# Mutating a nanobody against the recombinase XerC

The target was the site-specific recombinase XerC from Mycobacteriales.

Target sequence: MTASPAISDADRIAAAQAYIDALASHDASKVPFAPGCTRVEVGLKTGFSGNHLRRSLNRGMQYRVIRSVTAPEFTIDGDTVRARFDLSTKPSLAGRRVGAHIDETFLIPADDPAGRAQIHHIRANIRPFLTR

Starting nanobody, numbered sequentially along the chain: QLQLVETGGGLVKPGGSLRLSCVVSGFTFGDYIDAWVRQAPGKELEWVSSIRSSDGKAYYEDSVKGRFTISTDNAKNTLYLQMSSLKPEDTAVYYCARSYEDGAGIVFDHWGQGTQVTVSS

Modelled complex:
Amino acid sequence: MTASPAISDADRIAAAQAYIDALASHDASKVPFAPGCTRVEVGLKTGFSGNHLRRSLNRGMQYRVIRSVTAPEFTIDGDTVRARFDLSTKPSLAGRRVGAHIDETFLIPADDPAGRAQIHHIRANIRPFLTR
Amino acid sequence: QLQLVETGGGLVKPGGSLRLSCVVSGFTFGDYIDAWVRQAPGKELEWVSSIRSSDGKAYYEDSVKGRFTISTDNAKNTLYLQMSSLKPEDTAVYYCARSYEDGAGIVFDHWGQGTQVTVSS
């Protein structure tokens, strides 16, 4: 009988980074969703399982509007990885690029029974902005 | 090609009411989220309200809750924002926007050109 080593902060950040990368790449094949993963955006449940979230990222028309994401600033608090980053989108208003400020938390336990970093819950706060 | 056009802005006194309309032309595959987003002078964009096409569920930013009502008329392809108890801080350009399925509708594919609302004595 062996105890599994704790999952490193670096691996937990890498799991969150994989999700953020898929927003722009539209390839969620390597995002480590837990099977029961859920997502809430601005208080609205928008993700119902790992399979649903993967399909949404791979095929969702809403993600095709994203041009790029900035390098996230990560912090860790217990089982939660928090990421703050911006994205830019294809639309412009009066010659100014539309973007969004993203403040997102990922539930990624260090003691996951699968022995690897998995994303169990995503909470996103999303605020649009116009660039200068 | 999807187009959104806002109308109904104007000058109104504090405490007054105004209804904004957003006429959508073109085709949208599947479910979507429609929203109102505003920009006050010198400020960033602020999400105001969203409505999800699949179930009609509406969401509001805290400062407008109880004063603003988002709604749709699918027969006219029109999104509305009924604003009441207007305050000077509601002064802004109001944009309508649409996002395709699966999200809260804060990252939008399509935007209107905006309509000005001014709340002033």

All structures and mutational effects described here came from computational predictions of the interface, and none was measured.

## Mutant 1

Arg52→Met in the nanobody's CDR2 and Gly103→Gln in CDR3 were predicted to destabilize the complex greatly, so the starting design remained the reference. Arg52 had rested against target Leu44, and Gly103 had made a backbone hydrogen bond to target Gln62. The mutant could not be placed reliably, and the two effects could not be separated.

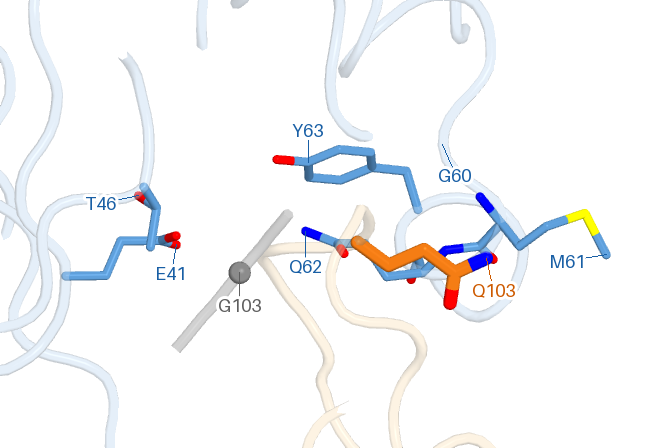
Gly103→Gln overlaid on the earlier pose near target Glu41, Gln62 and Tyr63, with the old side chain gray, the new one orange and target residues blue. The close-ups each come from a single predicted structure, whose polar contacts are dashed; the text goes by what most predictions agree on, which may be fewer bonds.

## Mutant 2

Asp102→Leu with Gly103→Thr left predicted affinity about the same, and neither was kept. Both CDR3 positions lost backbone hydrogen bonds to target Gln62. The leucine only grazed the surface, but the threonine packed against that glutamine, perhaps compensating.

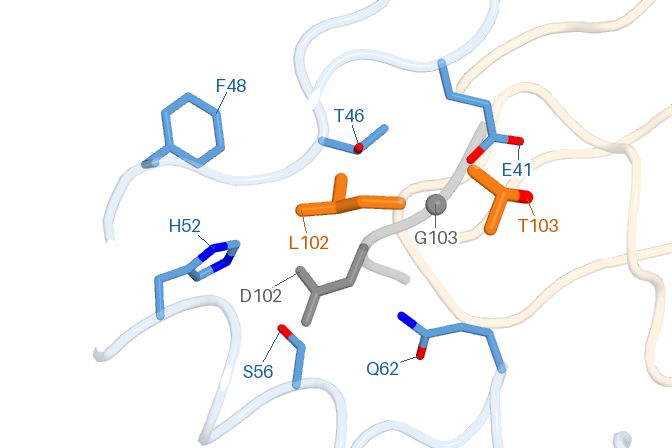
Asp102→Leu and Gly103→Thr beside target Glu41, Thr46, His52 and Gln62.

## Mutant 3

Gly103→Asn alone was disfavored by the calculation and discarded. Where glycine had made its backbone bond to target Gln62, asparagine gave no dependable binding geometry. Glycine's flexibility may suit this loop, although the tolerated threonine in mutant 2 argued against a strict requirement.

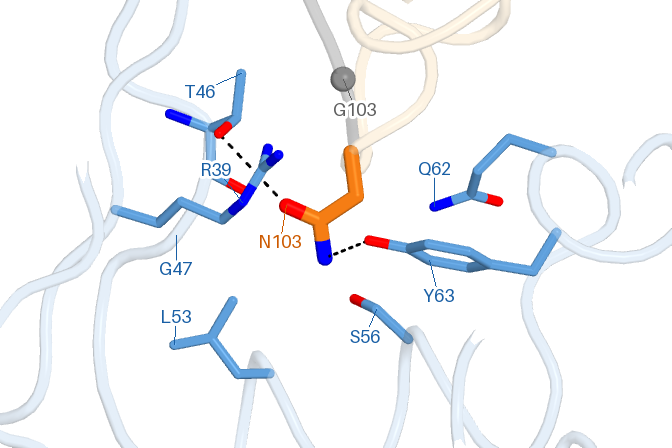
Gly103→Asn among target Arg39, Thr46, Ser56 and Gln62.

## Mutant 4

Gly105→Ile was predicted to improve binding and became the reference. This CDR3 glycine had made no consistent contact, whereas isoleucine reached target Leu23, Arg39, Tyr63, Ile102 and Ile126 and added a backbone hydrogen bond to Tyr63. Covering this largely hydrophobic patch probably supplied the gain. Elsewhere, binder Trp47, Tyr100 and Asp102 picked up contacts, while binder Ile106 lost its packing against target Ile126.

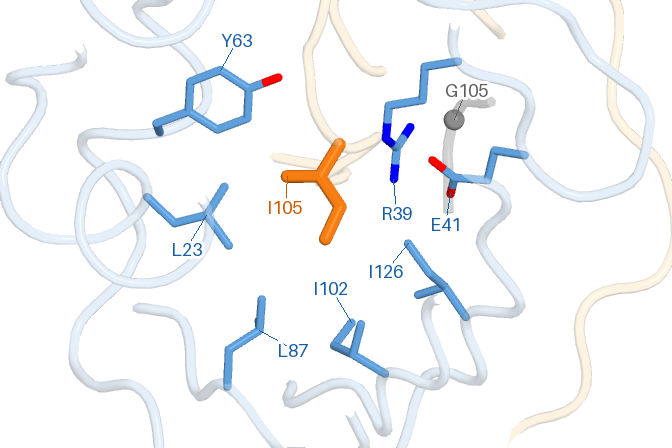
Gly105→Ile with target Leu23, Tyr63, Ile102 and Ile126, the old binder overlaid on the new pose.

## Mutant 5

With Ile106→Trp, predicted binding was weaker, and the reference stood. The backbone hydrogen bond to target Glu41 survived, but the side chain exchanged target Thr46 for Val42 and Leu44. Binder Trp47, Ala104 and Val107 each lost an interaction, suggesting that the bulky indole fitted at their expense.

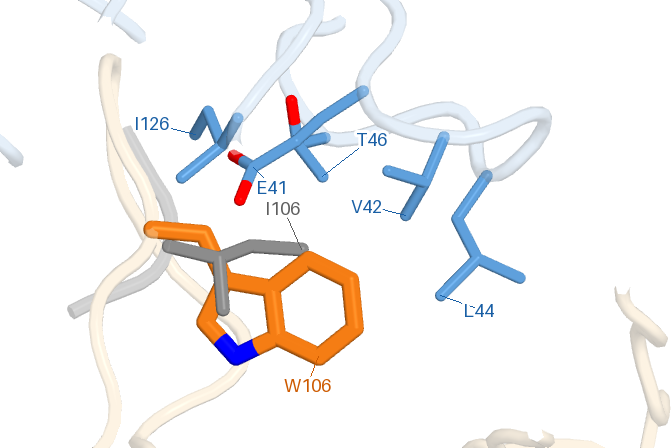
Ile106→Trp near target Glu41, Val42, Leu44 and Thr46.

## Mutant 6

Ala104→Trp and Val107→Ile together were predicted to stabilize the complex, and both were carried forward. Alanine had touched target Tyr19 and Leu57 amid a network of backbone hydrogen bonds. In a shifted pose, tryptophan lay against target Leu23, Gln62, Tyr63, Ile66 and Ile126 and hydrogen-bonded to the Gln62 backbone. Binder residue 107 moved from target Tyr63 to Leu87, Ala100 and Ile126.

Trp104 thus took over much of the patch held by binder Ile105, which now bonded through its backbone to target strand residue Glu41. Better hydrophobic coverage plausibly outweighed the interactions lost by binder Ile33, Arg52 and Gly103, but the credit belonged to the pair.

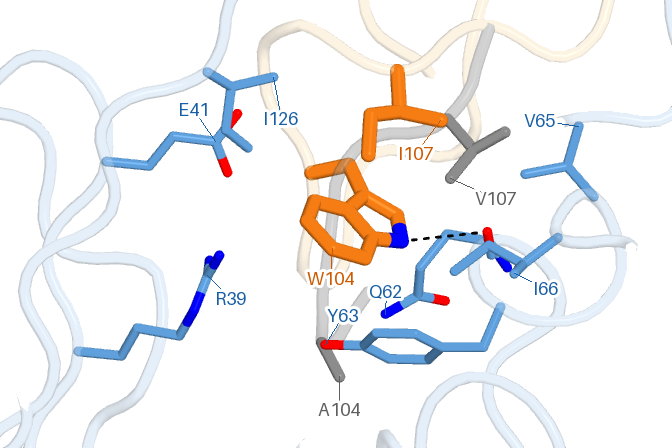
Ala104→Trp and Val107→Ile with target Gln62, Tyr63, Ile66 and Ile126, the old binder overlaid on the new pose.

## Mutant 7

Predicted affinity was lower after Trp104→Val, which was dropped. Valine touched only target Glu41 and Tyr63, giving up Leu23, Ile66, Ile126 and the hydrogen bond to Gln62. A short, β-branched side chain apparently could not span the patch.

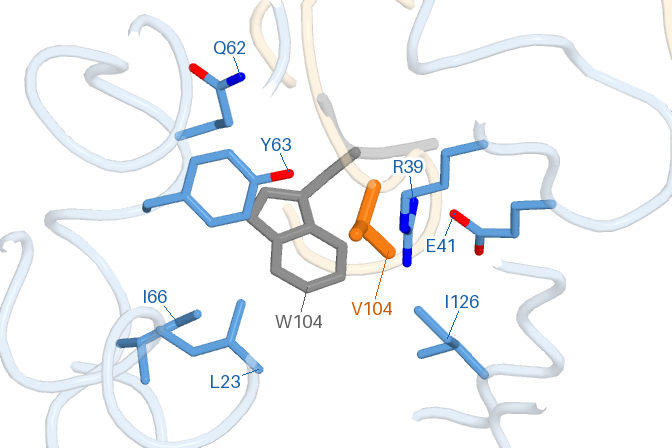
Trp104→Val among target Leu23, Glu41, Tyr63 and Ile126.

## Mutant 8

Trp104→Leu made little difference to predicted binding, and tryptophan stayed. Leucine retained packing against target Gln62 and Tyr63 but lost the indole's other contacts. Its longer reach may suit the site better than valine's, though the contacts did not explain why it matched tryptophan.

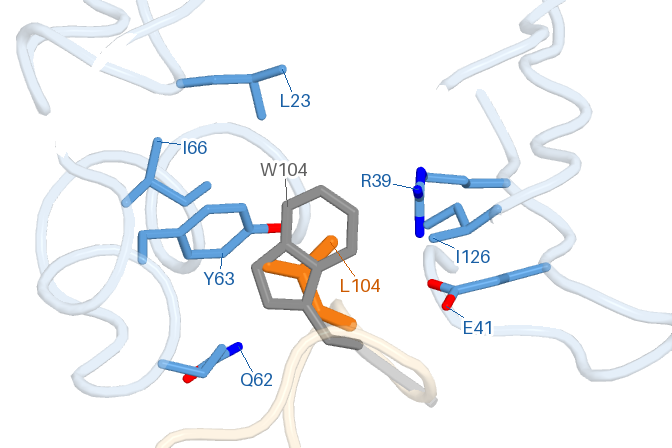
Trp104→Leu among target Leu23, Gln62, Tyr63 and Ile66.

## Mutant 9

The calculation disfavored Arg52→Phe with Ile105→Tyr, leaving the reference unchanged. Phenylalanine preserved the contact with target Leu44. Tyrosine kept the backbone bond to target Glu41 and hydrogen-bonded to the backbone of target Lys45, but lost Val42. Binder Gly103 also lost its bond to target Arg39. Either ring might have disturbed the fit.

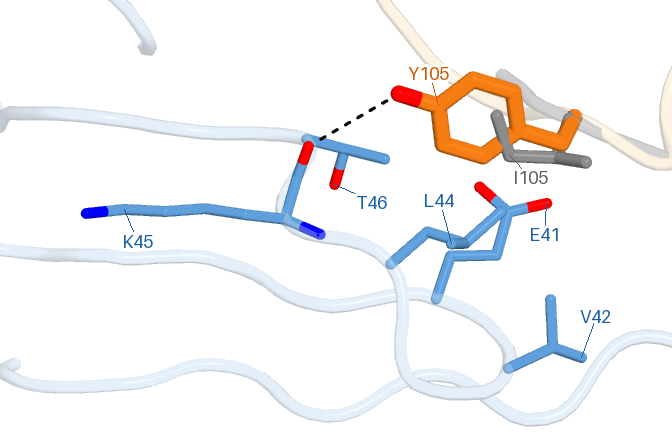
Ile105→Tyr alongside target Glu41, Val42, Leu44, Lys45 and Thr46.

## Mutant 10

Lys57→Ser and Ile106→Leu were essentially neutral in the calculation and were not adopted. Position 57, in CDR2, made no persistent contact with either side chain. Leu106 lost target Pro128 but retained Val42, Ile126 and the backbone bond to Glu41, consistent with a conservative exchange.

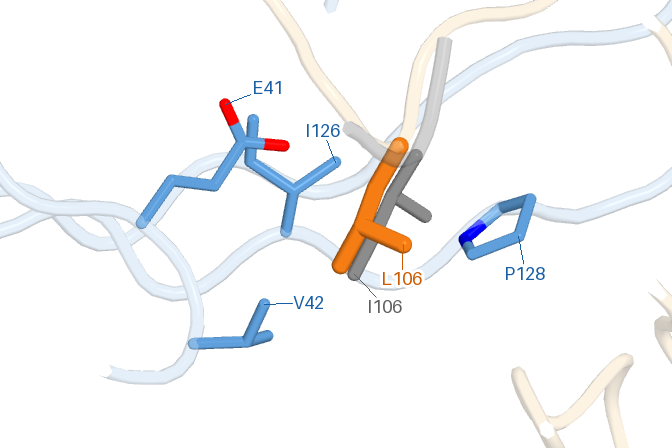
Ile106→Leu beside target Glu41, Val42, Ile126 and Pro128.

## Mutant 11

Asp102→His combined with Phe108→Ala was predicted to impair binding severely and was rejected. Aspartate had hydrogen-bonded to target His52 and Ser56, with a backbone bond to Gln62; histidine instead leaned on target Thr46 and Phe48. Losing that polar anchor was one plausible cause. Binder residue 108 only brushed the target in either form, but its ring may have supported CDR3.

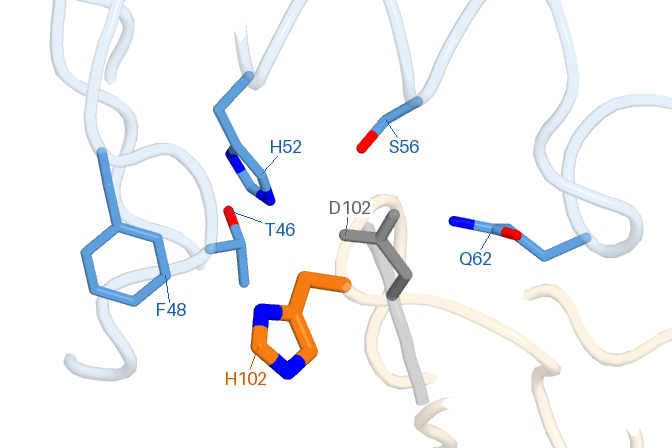
Asp102→His with target Thr46, Phe48, His52, Ser56 and Gln62.

## Mutant 12

Predicted affinity hardly moved with Ser99→Thr and Ile106→Leu, so the reference held. Threonine made glancing contact with target Gln62, where serine had no stable partner. Leucine kept target Ile126 and the backbone bond to Glu41 while losing Val42 and Pro128, losses perhaps offset by binder Trp104 reaching target Leu87.

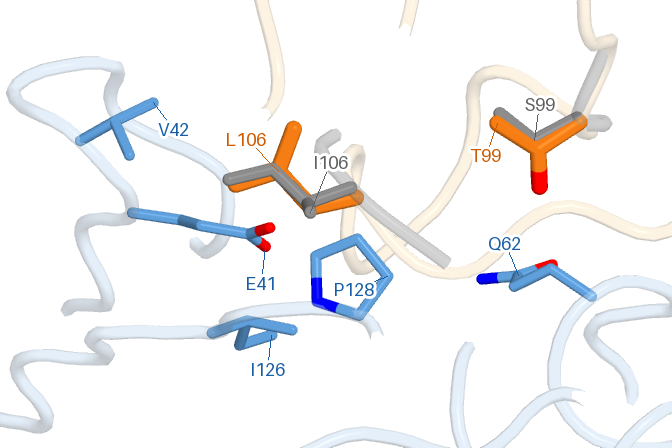
Ser99→Thr and Ile106→Leu near target Glu41, Gln62 and Ile126.

## Mutant 13

Gly103→Thr and Ile107→Ser gave far weaker predicted binding and were discarded. In the reference, Gly103 bonded through its backbone to target Arg39, and Ile107 sat against target Leu87, Ala100 and Ile126. No trustworthy pose emerged for the mutant. Small, polar serine would cover that surface poorly, but threonine could also have contributed, since it had been tolerated only before the pose shifted.

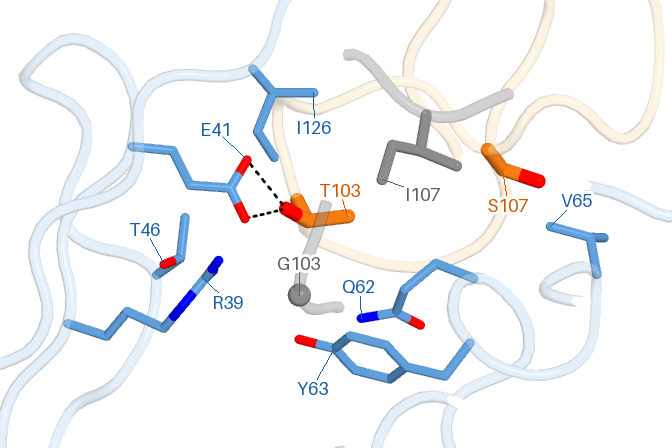
Gly103→Thr and Ile107→Ser with target Arg39, Gln62, Val65 and Ile126.

## Mutant 14

Predicted affinity was higher with Ile106→Leu and Asp109→Leu, and this mutant became the reference. Leu106 preserved the backbone bond to target Glu41 and the packing against Val42 and Ile126. Leu109, late in CDR3, kept target Val65 and added Gln62. Binder Trp104 also resettled, trading its packing against target Gln62 and Ile66 for hydrogen bonds to Tyr19 and Tyr63. Removing a charge beside a valine was an attractive explanation, given the neutral pairs containing Leu106, but neither mutation was tested alone.

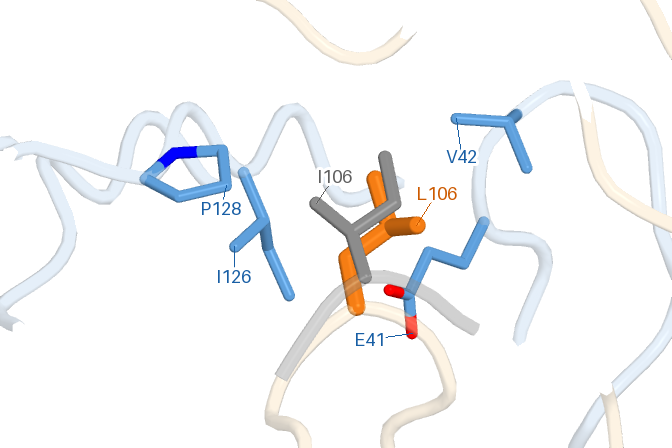
Ile106→Leu among target Glu41, Val42, Ile126 and Pro128.

## Mutant 15

Arg52→Lys with Ile107→Gln was strongly disfavored by the calculation and set aside. The original residues had contacted target Leu44 and Leu87, respectively, and the mutant's placement was too uncertain to assign new contacts. Lysine preserved the charge, so a polar amide facing Leu87 seemed the likelier problem, though this remained an inference.

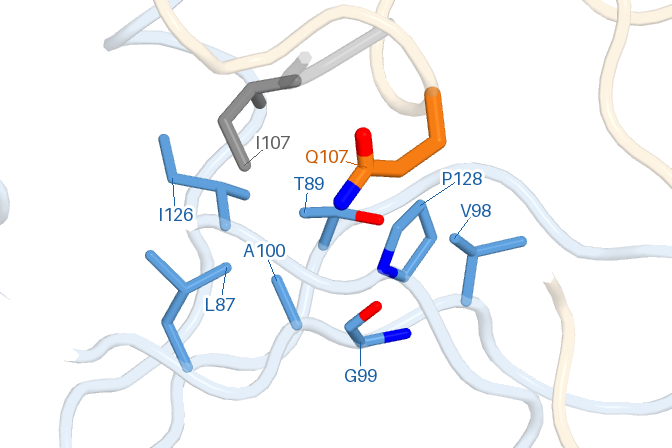
Ile107→Gln overlaid on the earlier pose near target Leu87, Thr89, Ala100 and Ile126.

## Mutant 16

Arg52→Asn and Leu109→Glu were predicted to destabilize the complex markedly, and neither was retained. Both the shortened residue 52 and binder Tyr59 lost contact with target Leu44. Glutamate still touched target Val65 but lost Gln62, and it restored a negative charge beside a nonpolar side chain. Either change could have been costly.

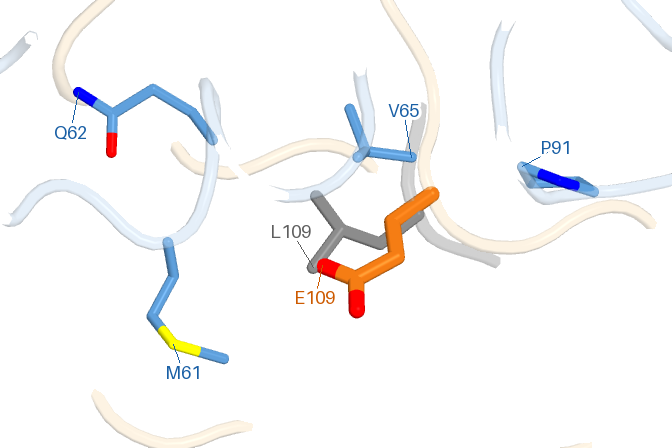
Leu109→Glu beside target Met61, Gln62, Val65 and Pro91.

## Mutant 17

After Trp104→Phe and Ile107→Trp, predicted affinity was much lower, so the reference stayed. Trp104 had filled a broad site and hydrogen-bonded to target Tyr19, while Ile107 touched target Leu87. The mutant yielded no credible arrangement. Phenylalanine cannot make the indole's hydrogen bond, but leucine had earlier been tolerated there, so crowding at 107 was at least as plausible.

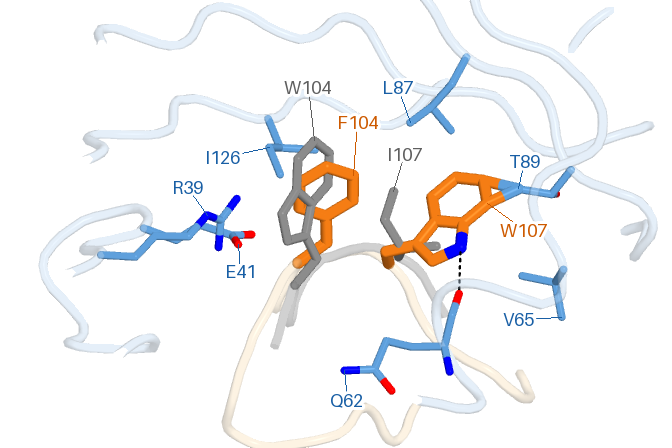
Trp104→Phe and Ile107→Trp with target Arg39, Gln62, Leu87 and Ile126.

## Mutant 18

Gly30→Ser in CDR1 and Tyr59→Phe in CDR2 were predicted to improve binding, and both were kept. Serine skimmed target Met61, where glycine had made no lasting contact, and phenylalanine met target Leu44 as tyrosine had. Binder Asp102 and Gly103 gained hydrogen bonds to target Ser56. The benefit may have been indirect, since contacts at the mutated positions did little to explain it.

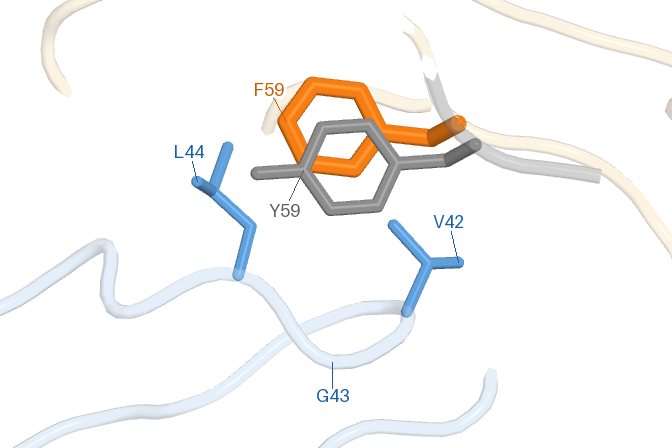
Tyr59→Phe beside target Val42, Gly43 and Leu44.

## The final design and what the predictions favor

Mutant 18 was the best overall, with a confidently modelled interface and far stronger predicted binding than the start. It carried Gly30→Ser, Tyr59→Phe, Ala104→Trp, Gly105→Ile, Ile106→Leu, Val107→Ile and Asp109→Leu.

Final sequence: QLQLVETGGGLVKPGGSLRLSCVVSGFTFSDYIDAWVRQAPGKELEWVSSIRSSDGKAFYEDSVKGRFTISTDNAKNTLYLQMSSLKPEDTAVYYCARSYEDGWILIFLHWGQGTQVTVSS

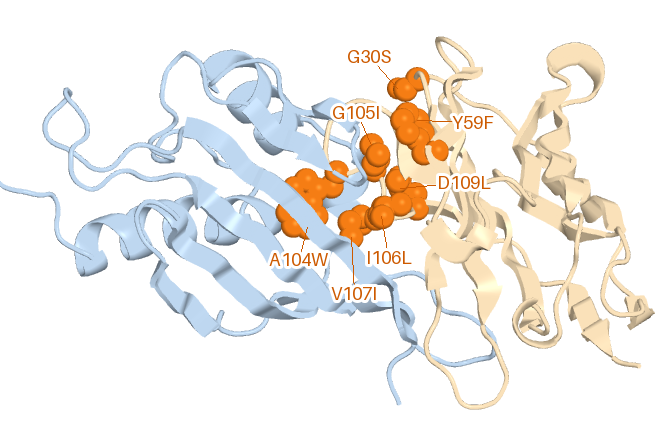
The final complex, with the target pale blue, the binder pale orange and side chains that differ from the start as orange spheres.

The predictions favor a hydrophobic CDR3 held in register by hydrogen bonds. Binder position 104 suits tryptophan, with leucine tolerated, at the patch around target Leu23, Tyr63 and Ile126. Positions 105 and 106 suit medium aliphatic residues whose backbones bond to target Glu41. Isoleucine fits at 107 against target Leu87, and leucine at 109 against target Met61, Gln62 and Val65. The binder's Asp102 and Gly103 provide the polar attachment around target His52 and Ser56.

Outside CDR3, binder Phe59 covers target Leu44. The unmutated framework adds nonpolar packing, with Leu45 against target Pro128, Phe129 and Leu130, and Tyr95 and Trp111 around target Leu93.

The calculations argue against asparagine at binder position 103, valine at 104 and tryptophan at 106. On the less certain evidence of paired mutations, they also favor keeping Arg52 and Phe108, and avoiding histidine at 102, tyrosine at 105, polar or very bulky residues at 107, and a negative charge at 109.